# Reading a nanobody interface, one mutation at a time

The target is the transposase IS30-like HTH domain-containing protein from Clostridium, and the binder is a nanobody. Residues are numbered sequentially along each chain as shown, not by an antibody numbering scheme.

Target sequence: MYHSNINTESRKNKHLNYEERITIQLRLKDGLTPYKIAKELGRPINTILNEIRRGTTTQIKQGNNVEVYLADTGEDVYKKASFKFLSYF

Starting nanobody sequence: QVQLVESGGGLVQPGGSLRLSCAASGFEISFYNMYWVRQAPGKGPEWLSHMNGFYNNIKYTDSVKGRFTISRDNAKNTLYLQMNSLKPDDTAVYYCVARDDGDDDIEYWGQGTQVTVSS

Here is the predicted structure of the unmutated complex.
């Protein structure tokens, strides 16, 4: 698992780490908007919105479609996209 | 540009039903706290119902509980209010409101749609 101590330069321009993705997951369950989550993490709002879009899947629960954000999904999708860019150019 | 556009209001008899719609553009409604608010003539605004957060935590005021149902369709980016068993006291302009929960207390309001319940 990638997990590192955050410093100012790393957080300023770094991609989200797994701990930050877990925070997003927990705060969405707590009912916070992405704006408040971005403020808590010290990240631009679009970084949080793009992560939520990346890590959200539609699941069927009791015959209804529900959208679920999971940090594991967000990290997995992100890693696959990053591998594609780095590996083939 | 953020925009909220309500529709579906009109004149209805007591005991009737209406379904209000709120089409949102410029943002995704699943990322905001969404509300229905009504204002009757000469009264302050009454916050009727909300869908709070990404996972749809829903609450209603006592005056509409059991009669009104809030819902949303994320694919259409549209919020709904199903109003059943309407009473003359439900006569008001109905507004759709989007709030982020940040420190700026930013609220976006639609233009409102008139609901009139008359015998």
């Amino acid at each position: 698992m990638y997990h590192s101590n955050i410093n100012t330069e790393s957080r300023k321009n770094k991609h989200l780490n797994y701990e930050e993705r877990i925070t997003i997951q927990l705060r969405l369950k707590d009912g916070l908007t992405p704006y408040k989550i971005a403020k808590e993490l010290g990240r631009p709002i679009n970084t949080i919105l793009n992560e939520i879009r990346r890590g959200t899947t539609t699941q069927i629960k009791q015959g209804n479609n529900v959208e679920v954000y999971l940090a594991d999904t967000g990290e997995d999708v992100y890693k696959k996209a990053s591998f594609k860019f780095l590996s083939y150019f | 540009q953020v925009q909220l556009v309500e529709s579906g209001g009109g004149l209805v008899q007591p005991g009737g039903s209406l379904r209000l719609s709120c089409a949102a553009s410029g943002f995704e409604i699943s990322f905001y706290n969404m509300y229905w608010v009504r204002q009757a003539p000469g009264k302050g605004p009454e916050w009727l119902s909300h869908m709070n957060g990404f996972y749809n935590n829903i609450k209603y005021t006592d005056s509409v509980k059991g009669r009104f149902t809030i819902s949303r369709d994320n694919a259409k980016n549209t919020l709904y209010l199903q109003m059943n068993s309407l009473k003359p006291d439900d006569t008001a302009v109905y507004y759709c409101v989007a709030r982020d929960d940040g420190d700026d207390d930013i609220e976006y309001w639609g233009q409102g749609t008139q609901v009139t319940v008359s015998s």

Every structure and every binding outcome here is a computed prediction, not a laboratory result.

## 1. Proline at 53, tryptophan at 103

Can you tell whether the candidate with proline in place of Gly53 and tryptophan in place of Asp103 is better, worse or the same as the starting design for binding the target?

Worse, by prediction, so the starting design remains the best design so far. Gly53, in CDR2, only grazes the target's Gly31. Asp103, in CDR3, forms a salt bridge with the target's Lys39. With both mutations in place, the model finds no reliable position for either new residue. Tryptophan carries no charge to offer Lys39, which may be part of the problem, but the two changes cannot be separated.

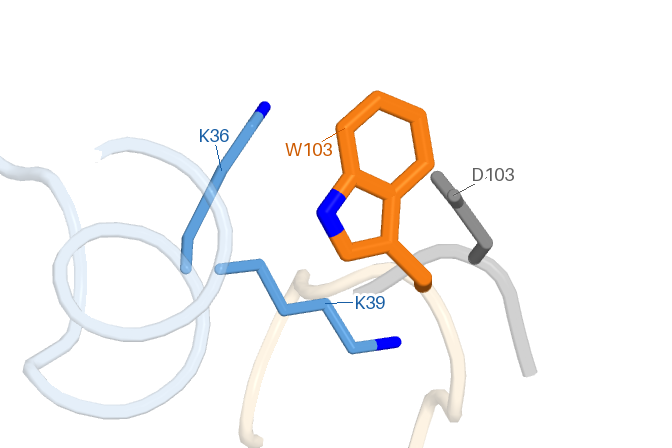
Tryptophan in place of Asp103, with the old side chain in gray, the new one in orange and the target's Lys36 and Lys39 in blue. Throughout, dashed lines are the polar contacts of just the one model drawn; the description keeps to bonds found in a majority of the models.

## 2. Valine at 54, glutamine at 101

Could I trouble you to assess whether valine in place of Phe54, together with glutamine in place of Asp101, turns this nanobody into a better or a worse binder?

A worse binder, the model predicts, and the starting design is kept. Phe54, in CDR2, lies against the target's Leu28, Ile52, Thr56 and Glu67. Asp101, in CDR3, hydrogen-bonds to Thr33 of the target, both to its side chain and to its backbone, and touches Lys36. Neither replacement settles into a dependable position. Valine is smaller than phenylalanine and not aromatic, so it probably fills less of the Phe54 site. How much the glutamine contributes is unknown.

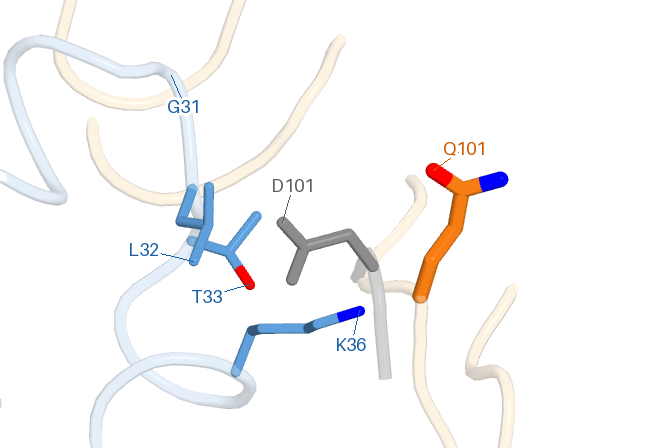
Glutamine in place of Asp101, laid onto the earlier design's pose, near the target's Gly31, Leu32, Thr33 and Lys36.

## 3. Asparagine at 100

Would swapping the best design so far for the candidate with asparagine in place of Asp100 improve our predicted hit against the target?

Yes, a predicted improvement, and this candidate becomes the best design so far. In CDR3, Asp100 rests against the target's Tyr35. Asn100 keeps that contact and adds a hydrogen bond from its own backbone to Thr33. There is a cost next door: the binder's Asp101 loses its hydrogen bonds to Thr33. Asparagine is close to aspartate in size but uncharged, so removing a negative charge here may help. The contacts, with one gain set against several losses, do not prove it.

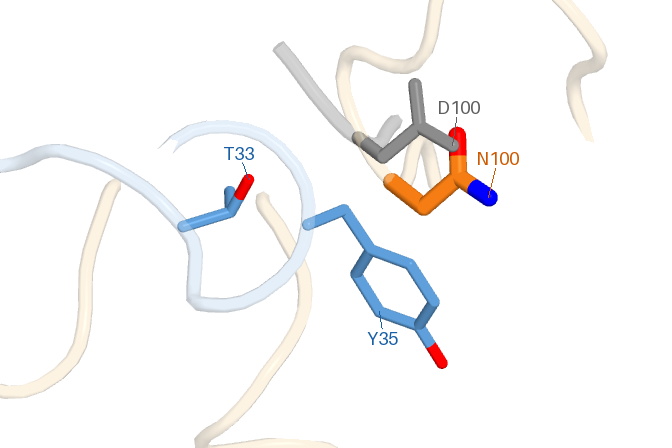
Asparagine in place of Asp100, beside the target's Thr33 and Tyr35.

## 4. Phenylalanine at 55, tyrosine at 101

Is the pairing of phenylalanine in place of Tyr55 with tyrosine in place of Asp101 likely to be harmful to binding?

Yes, likely very harmful: the candidate is predicted to be far worse, and the Asn100 design stays in front. Tyr55, in CDR2, covers the target's Leu28, Lys29 and Val68, and its side chain hydrogen-bonds to the backbone of Tyr69. Asp101 now makes only slight contact with Thr33 and Lys36. The model is unsure where either new residue goes. Phenylalanine lacks the hydroxyl needed for the Tyr69 bond, while tyrosine at 101 is bulkier than aspartate and uncharged. Either change could be responsible.

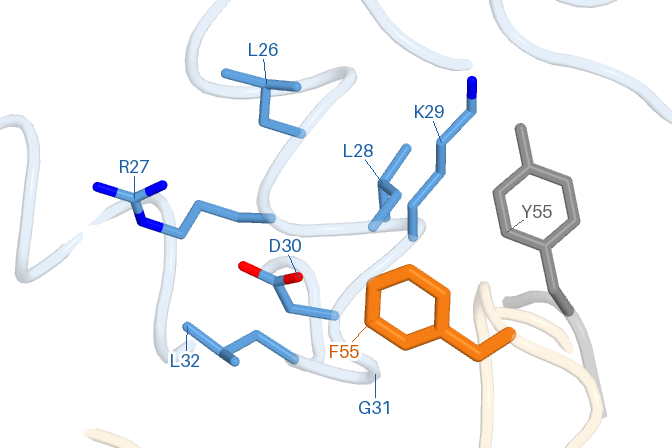
Phenylalanine in place of Tyr55, laid onto the earlier design's pose, near target residues including Leu28, Lys29 and Gly31.

## 5. Leucine at 30, histidine at 55

Describe the change in predicted affinity when leucine takes the place of Ser30 and histidine takes the place of Tyr55.

Predicted affinity rises, and the double mutant is carried forward. Ser30, in CDR1, has no lasting contact with the target, whereas Leu30 rests against Glu67. At position 55 the exchange is mixed. His55 gives up Leu28 and the side-chain hydrogen bond to the backbone of Tyr69, but it keeps Lys29 and Val68 and gains a backbone-to-backbone hydrogen bond with Glu67. Leucine's larger side chain plausibly adds useful contact, though the pair was tried only together.

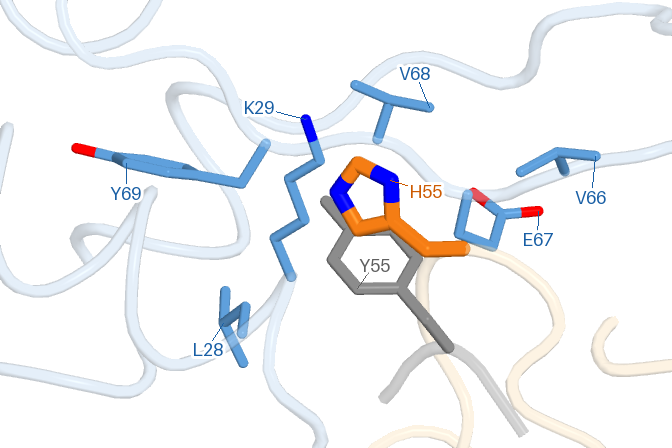
Histidine in place of Tyr55, near target residues including Leu28, Lys29, Glu67, Val68 and Tyr69.

## 6. Arginine at 33, proline at 103

I wonder if you could help me understand the effect of arginine in place of Asn33, combined with proline in place of Asp103, on how well the nanobody recognises the target.

Recognition improves, according to the model, and this becomes the best design so far. Asn33, in CDR1, only brushes the target's Gly31 and Thr33. The longer Arg33 reaches the backbone of Gly31 with a side-chain hydrogen bond. Pro103 gives up the salt bridge to Lys39 but stays in contact with that residue. The new bond may outweigh the lost charge pairing, yet the gain belongs to the pair as tested.

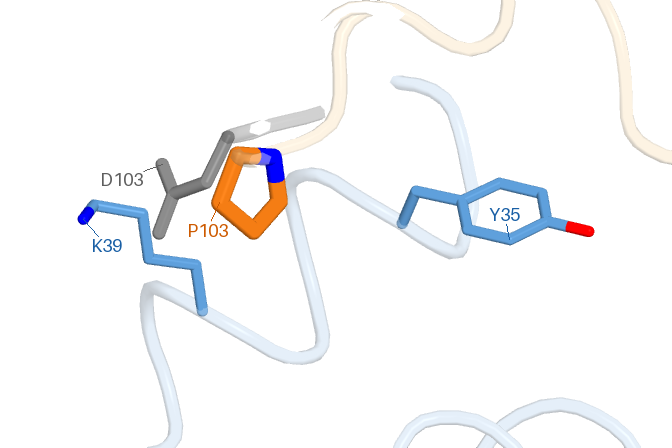
Proline in place of Asp103, with the target's Tyr35 and Lys39.

## 7. Alanine at 54, methionine at 100

Is the candidate with alanine in place of Phe54 and methionine in place of Asn100 better, worse or the same as the best design so far for binding the target?

Far worse, by prediction, so the best design so far does not change. Ala54 keeps Leu28 and gains a backbone-to-backbone hydrogen bond with Tyr69, but loses Ile52, Thr56 and Glu67. Met100 loses both the backbone hydrogen bond to Thr33 and the contact with Tyr35. The binder's Leu30 also shifts away from Glu67 towards Ile52, Arg53 and Thr56. Alanine is probably too small to replace phenylalanine, but the methionine may matter just as much.

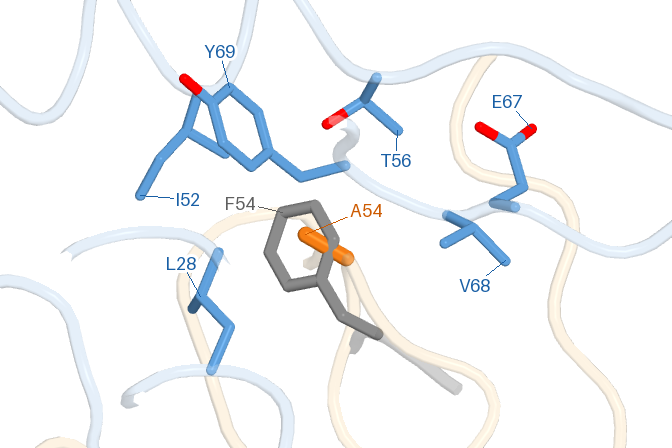
Alanine in place of Phe54, near target residues including Leu28, Ile52, Thr56 and Glu67.

## 8. Lysine at 99, threonine at 107

Could you assess whether lysine in place of Arg99, along with threonine in place of Glu107, makes this nanobody a better or a worse binder?

Neither; it is predicted to stay comparable, and the best design so far is retained. Both positions are in CDR3, but Arg99 has only a faint contact with the target's Thr33, and Glu107 has no steady contact at all. The replacements leave that picture unchanged. Lysine also preserves arginine's positive charge. With so little touching the target at either position, a neutral result is easy to accept.

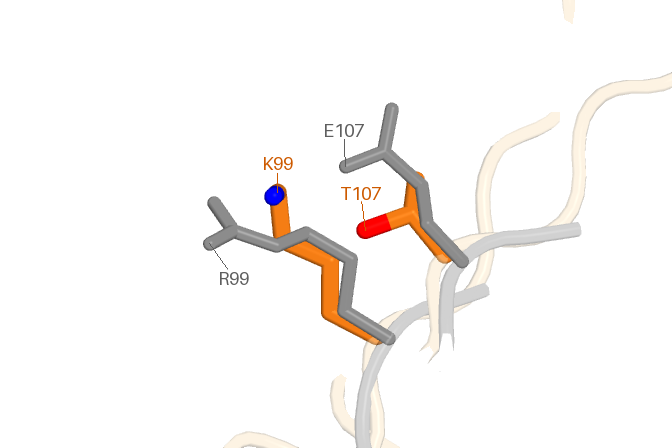
Lysine in place of Arg99 and threonine in place of Glu107, with no target residue close enough to be drawn.

## 9. Tryptophan at 54, glycine at 101

Would swapping the best design so far for the candidate with tryptophan in place of Phe54 and glycine in place of Asp101 improve our predicted hit?

No, a large predicted setback, and the swap is not made. Phe54 still covers Leu28, Ile52, Thr56 and Glu67 in the best design so far, while Asp101 lightly touches Thr33 and Lys36. In the candidate, neither position is modelled with confidence. Tryptophan is aromatic but larger than phenylalanine, so it may be too big for this site. Glycine removes the Asp101 side chain altogether, and its share of the loss cannot be told apart.

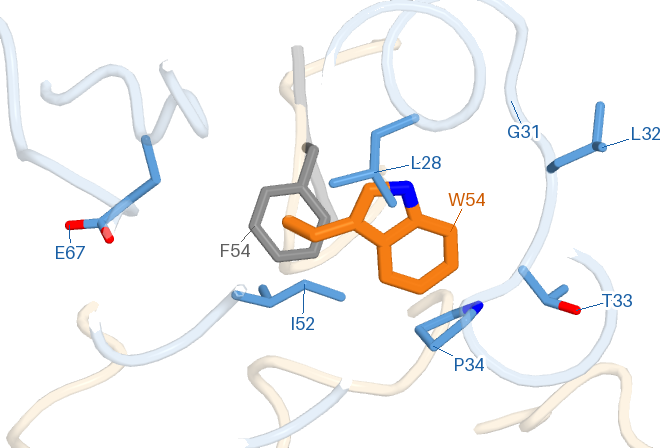
Tryptophan in place of Phe54, near target residues including Leu28, Thr33, Pro34, Ile52 and Glu67.

## 10. Tryptophan at 31, leucine at 100

Is putting tryptophan in place of Phe31 and leucine in place of Asn100 likely to be harmful to binding?

Yes, likely very harmful; the prediction is far worse, and the best design so far holds its place. Phe31, in CDR1, sits against the target's Pro34, Leu49 and Arg53. Trp31 keeps the first two but exchanges Arg53 for Ile52. Leu100 has no steady contact, so the backbone hydrogen bond to Thr33 and the Tyr35 contact both go. The binder's Arg33 and Asn52 also lose their hydrogen bonds to the backbone of Gly31. Leucine cannot offer asparagine's polar side chain, but the tryptophan may share the blame.

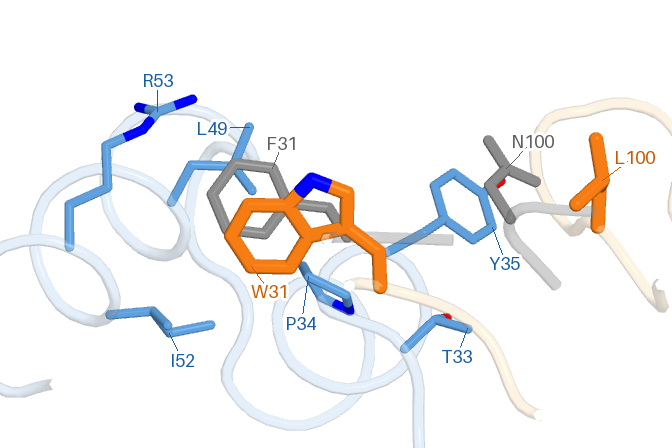
Tryptophan in place of Phe31 and leucine in place of Asn100, near target residues including Thr33, Pro34, Tyr35, Leu49 and Arg53.

## 11. Threonine at 52, phenylalanine at 55

Describe the change in predicted affinity resulting from threonine in place of Asn52 and phenylalanine in place of His55.

Predicted affinity rises, and the candidate becomes the best design so far. Thr52, in CDR2, still touches the target's Gly31 but drops the hydrogen bond to its backbone. Phe55 keeps Lys29, Val68 and the backbone-to-backbone hydrogen bond with Glu67, and adds Leu28 and Tyr69. Nearby, the binder's Asn57 gains a side-chain hydrogen bond to the backbone of Leu28. Phenylalanine is larger and more hydrophobic than histidine, which probably suits the broader contact, although threonine's part is not isolated.

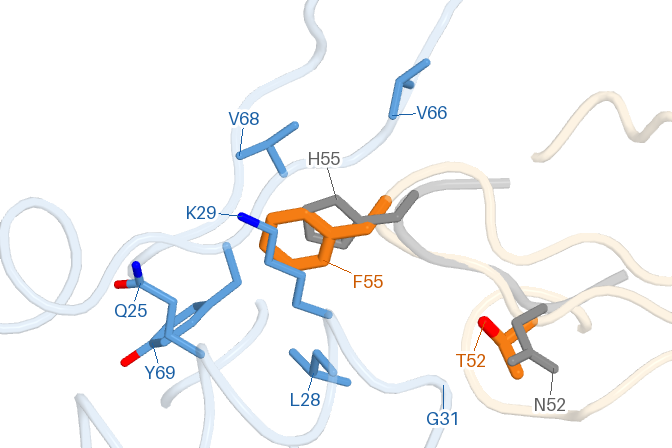
Phenylalanine in place of His55 and threonine in place of Asn52, near target residues including Leu28, Lys29, Gly31, Val68 and Tyr69.

## 12. Methionine at 100

Can you help me understand how methionine in place of Asn100, on its own, affects the way the nanobody recognises the target?

Recognition suffers badly in the prediction, and the best design so far is unchanged. Met100 has no steady contact, losing both the backbone hydrogen bond to Thr33 and the contact with Tyr35. The binder's Tyr32 also leaves Tyr35, and Pro103 leaves Lys39. Asp101 regains a hydrogen bond to Thr33, but that does not rescue the candidate. As a single mutation, this shows that methionine is poorly suited here, perhaps because it lacks asparagine's polar group.

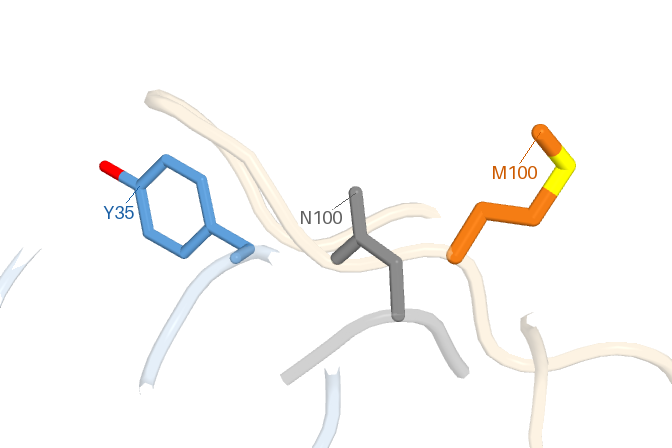
Methionine in place of Asn100, beside the target's Tyr35.

## 13. Threonine at 32, histidine at 102

Is the candidate with threonine in place of Tyr32 and histidine in place of Gly102 better, worse or the same as the best design so far?

Far worse, the model predicts, and it is set aside. Tyr32, in CDR1, lies against the target's Tyr35. Gly102, in CDR3, comes only marginally close to Tyr35 and Lys36. Neither new residue can be placed with confidence. Threonine has no aromatic ring to set against Tyr35, a likely weakness, while histidine brings bulk where there was none. The result does not say which matters more.

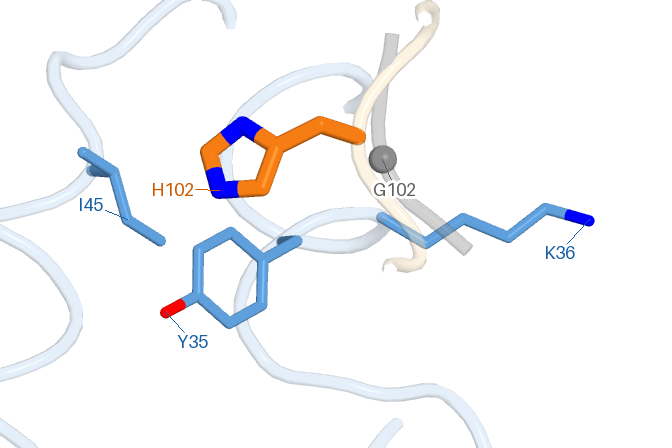
Histidine in place of Gly102, laid onto the earlier design's pose, near the target's Tyr35, Lys36 and Ile45.

## 14. Proline at 55

Does proline in place of Phe55 turn this nanobody into a better or a worse binder?

A far worse binder, by prediction, so Phe55 stays. Phe55 touches Leu28, Lys29, Val68 and Tyr69 and shares a backbone-to-backbone hydrogen bond with Glu67. Pro55 keeps none of this. The binder's Asn57 also loses its hydrogen bond to the backbone of Lys29. Proline is smaller, is not aromatic and has no backbone N–H to offer a hydrogen bond, so it is a poor stand-in. Because this is a single mutation, the loss can be assigned to it.

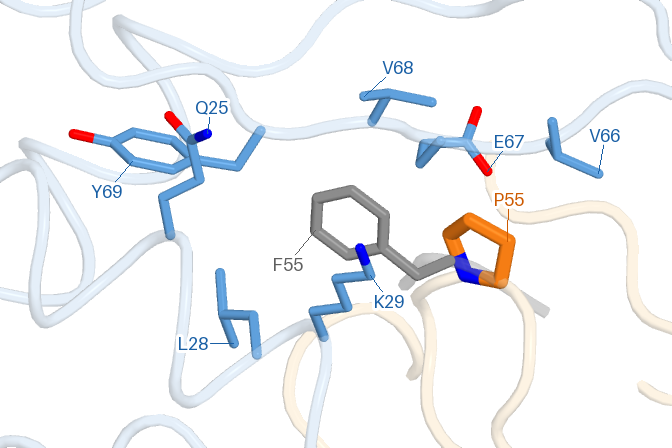
Proline in place of Phe55, near target residues including Leu28, Lys29, Glu67, Val68 and Tyr69.

## 15. Tyrosine at 31, aspartate at 32

Would swapping the best design so far for the candidate with tyrosine in place of Phe31 and aspartate in place of Tyr32 improve our predicted hit against the target?

No, a large predicted setback, and the best design so far stays put. Tyr31 keeps Pro34 and Leu49 and gains a hydrogen bond to Arg53. Asp32, however, has no steady contact, so the one with Tyr35 disappears. The binder's Glu28 also loses its salt bridge with Arg53. Replacing an aromatic residue with a small charged one beside Tyr35 is a plausible cause, but the change at 31 cannot be cleared.

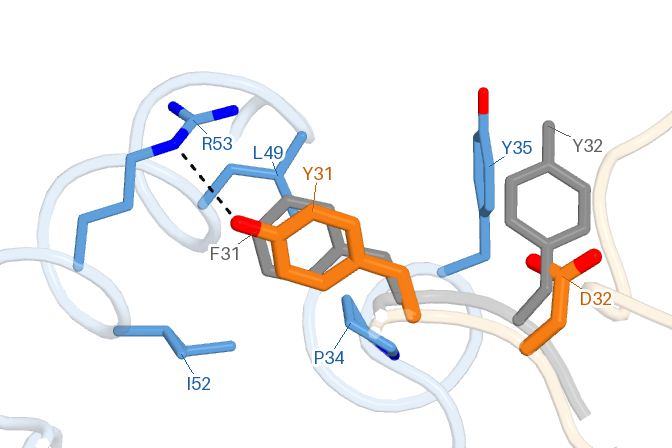
Tyrosine in place of Phe31 and aspartate in place of Tyr32, near target residues including Pro34, Tyr35, Leu49 and Arg53.

## 16. Asparagine at 28, leucine at 53

Is asparagine in place of Glu28, joined by leucine in place of Gly53, likely to be harmful to binding?

Yes, likely very harmful, with a far worse prediction; the best design so far is kept. Glu28, in CDR1, makes a salt bridge with the target's Arg53. Asn28 is neutral, cannot form one, and has no steady contact. Leu53 does gain contact with Glu67, but the binder's Asn57 loses its hydrogen bond to the backbone of Leu28. The missing charge pair is a reasonable suspect, without being proven the only one.

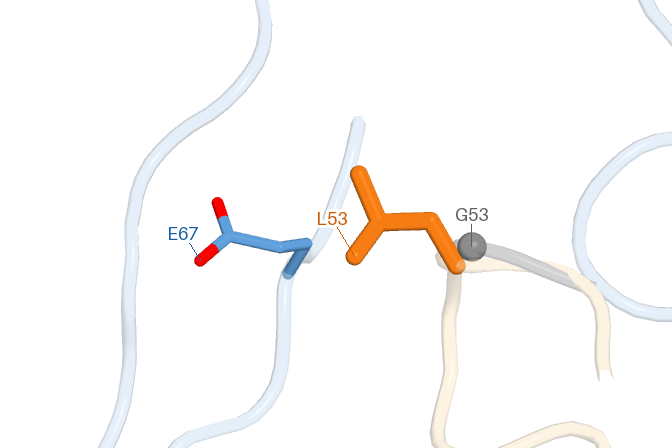
Leucine in place of Gly53, beside the target's Glu67.

## 17. Tyrosine at 55, glycine at 100

Describe the change in predicted affinity when tyrosine replaces Phe55 and glycine replaces Asn100.

Predicted affinity falls, and the candidate is not adopted. Tyr55 keeps most of the phenylalanine's contacts, losing Tyr69's side but gaining a side-chain hydrogen bond to its backbone. Gly100 retains the backbone hydrogen bond to Thr33 but loses Tyr35. The binder's Pro103 also loses Lys39. Glycine has no side chain to lay against Tyr35, which may explain much of the drop, though the tyrosine could contribute.

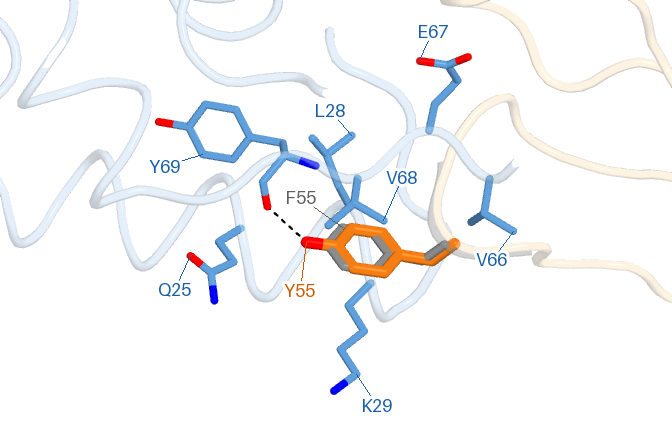
Tyrosine in place of Phe55, near target residues including Leu28, Lys29, Glu67, Val68 and Tyr69.

## 18. Methionine at 54

How does methionine in place of Phe54 affect the nanobody's recognition of the target?

Recognition suffers, the model predicts, and Phe54 is retained. The contacts do not explain why. Met54 still meets Leu28, Ile52, Thr56 and Glu67, and even adds Tyr69, while the binder's Phe31 gains Ile52. What methionine lacks is an aromatic ring, so the ring itself may matter here, beyond the list of neighbours.

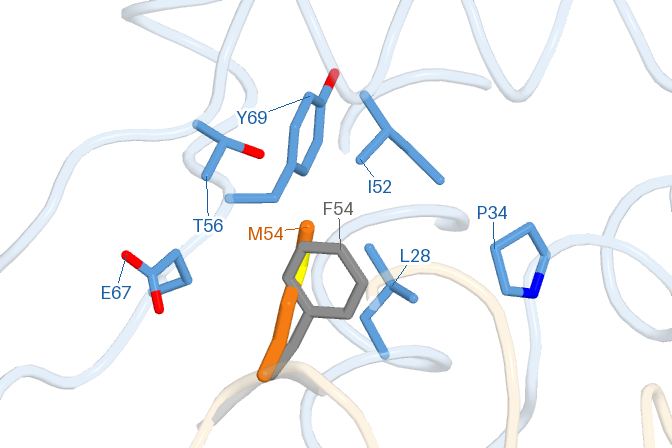
Methionine in place of Phe54, near target residues including Leu28, Ile52, Thr56, Glu67 and Tyr69.

## 19. Glutamate at 53, threonine at 57

Is the candidate with glutamate in place of Gly53 and threonine in place of Asn57 better, worse or the same as the best design so far?

Far worse, by prediction, and the best design so far stands. Glu53 brings a negative charge close to the target's Glu67, which is also negative. Thr57 keeps its contact with Gly31 but loses the side-chain hydrogen bonds that Asn57 makes to the backbones of Leu28 and Lys29. Phe54 also loses Thr56. Like-charge repulsion is a sensible suspicion, but the lost hydrogen bonds are an equally open one.

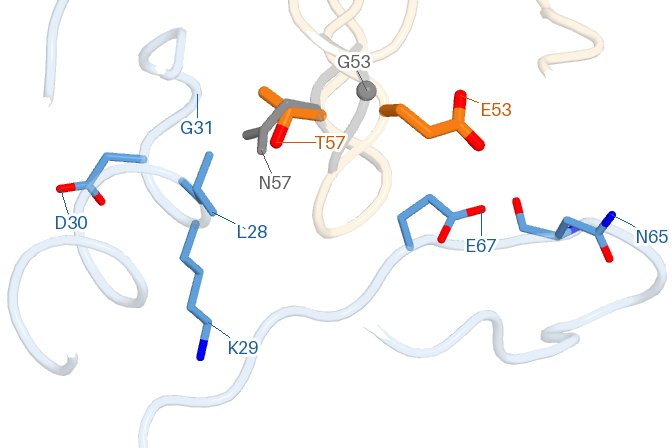
Threonine in place of Asn57 and glutamate in place of Gly53, near target residues including Leu28, Lys29, Gly31 and Glu67.

## The overall best design

The overall best is the candidate from section 11, predicted to be far better than the start. It carries Leu30, Arg33, Thr52, Phe55, Asn100 and Pro103.

Final nanobody sequence: QVQLVESGGGLVQPGGSLRLSCAASGFEILFYRMYWVRQAPGKGPEWLSHMTGFFNNIKYTDSVKGRFTISRDNAKNTLYLQMNSLKPDDTAVYYCVARNDGPDDIEYWGQGTQVTVSS

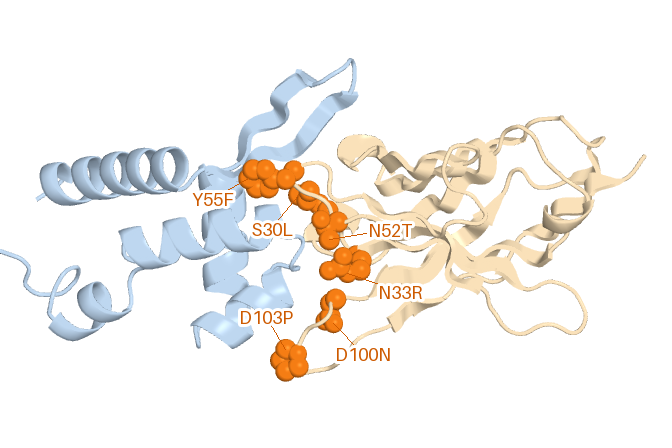
The whole final complex, with the target in pale blue, the binder in pale orange and the side chains that differ from the start as orange spheres.

## What this target wants from a binder

The predictions favor an aromatic centre in CDR2. At 54, phenylalanine outranks every alternative tried; methionine alone is enough to lower the prediction, while valine, alanine and tryptophan fell in pairs. At 55, a broad ring suits Leu28, Lys29 and Val68, and proline alone is strongly disfavored. Phenylalanine belongs to the best design, but its edge over tyrosine is not isolated.

In CDR3, position 100 favors asparagine. It beats aspartate and methionine in single swaps, and candidates with leucine or glycine also fell. Aspartate at 101 is best left alone, since every pair that changed it lost. At 103, proline appears in a winning pair, so the salt bridge to Lys39 seems dispensable.

In CDR1, the predictions favor keeping Glu28 opposite Arg53, Phe31 against Pro34 and Leu49, and Tyr32 against Tyr35, though each was tested only in pairs. Leu30 and Arg33 came in with winning pairs, adding contact with Glu67 and a hydrogen bond to Gly31.

What to avoid is bulk or negative charge at Gly53, where proline, leucine and glutamate all appeared in losing pairs, and loss of the Asn57 hydrogen bonds. Positions 99 and 107 offer little leverage in the one conservative pair tried.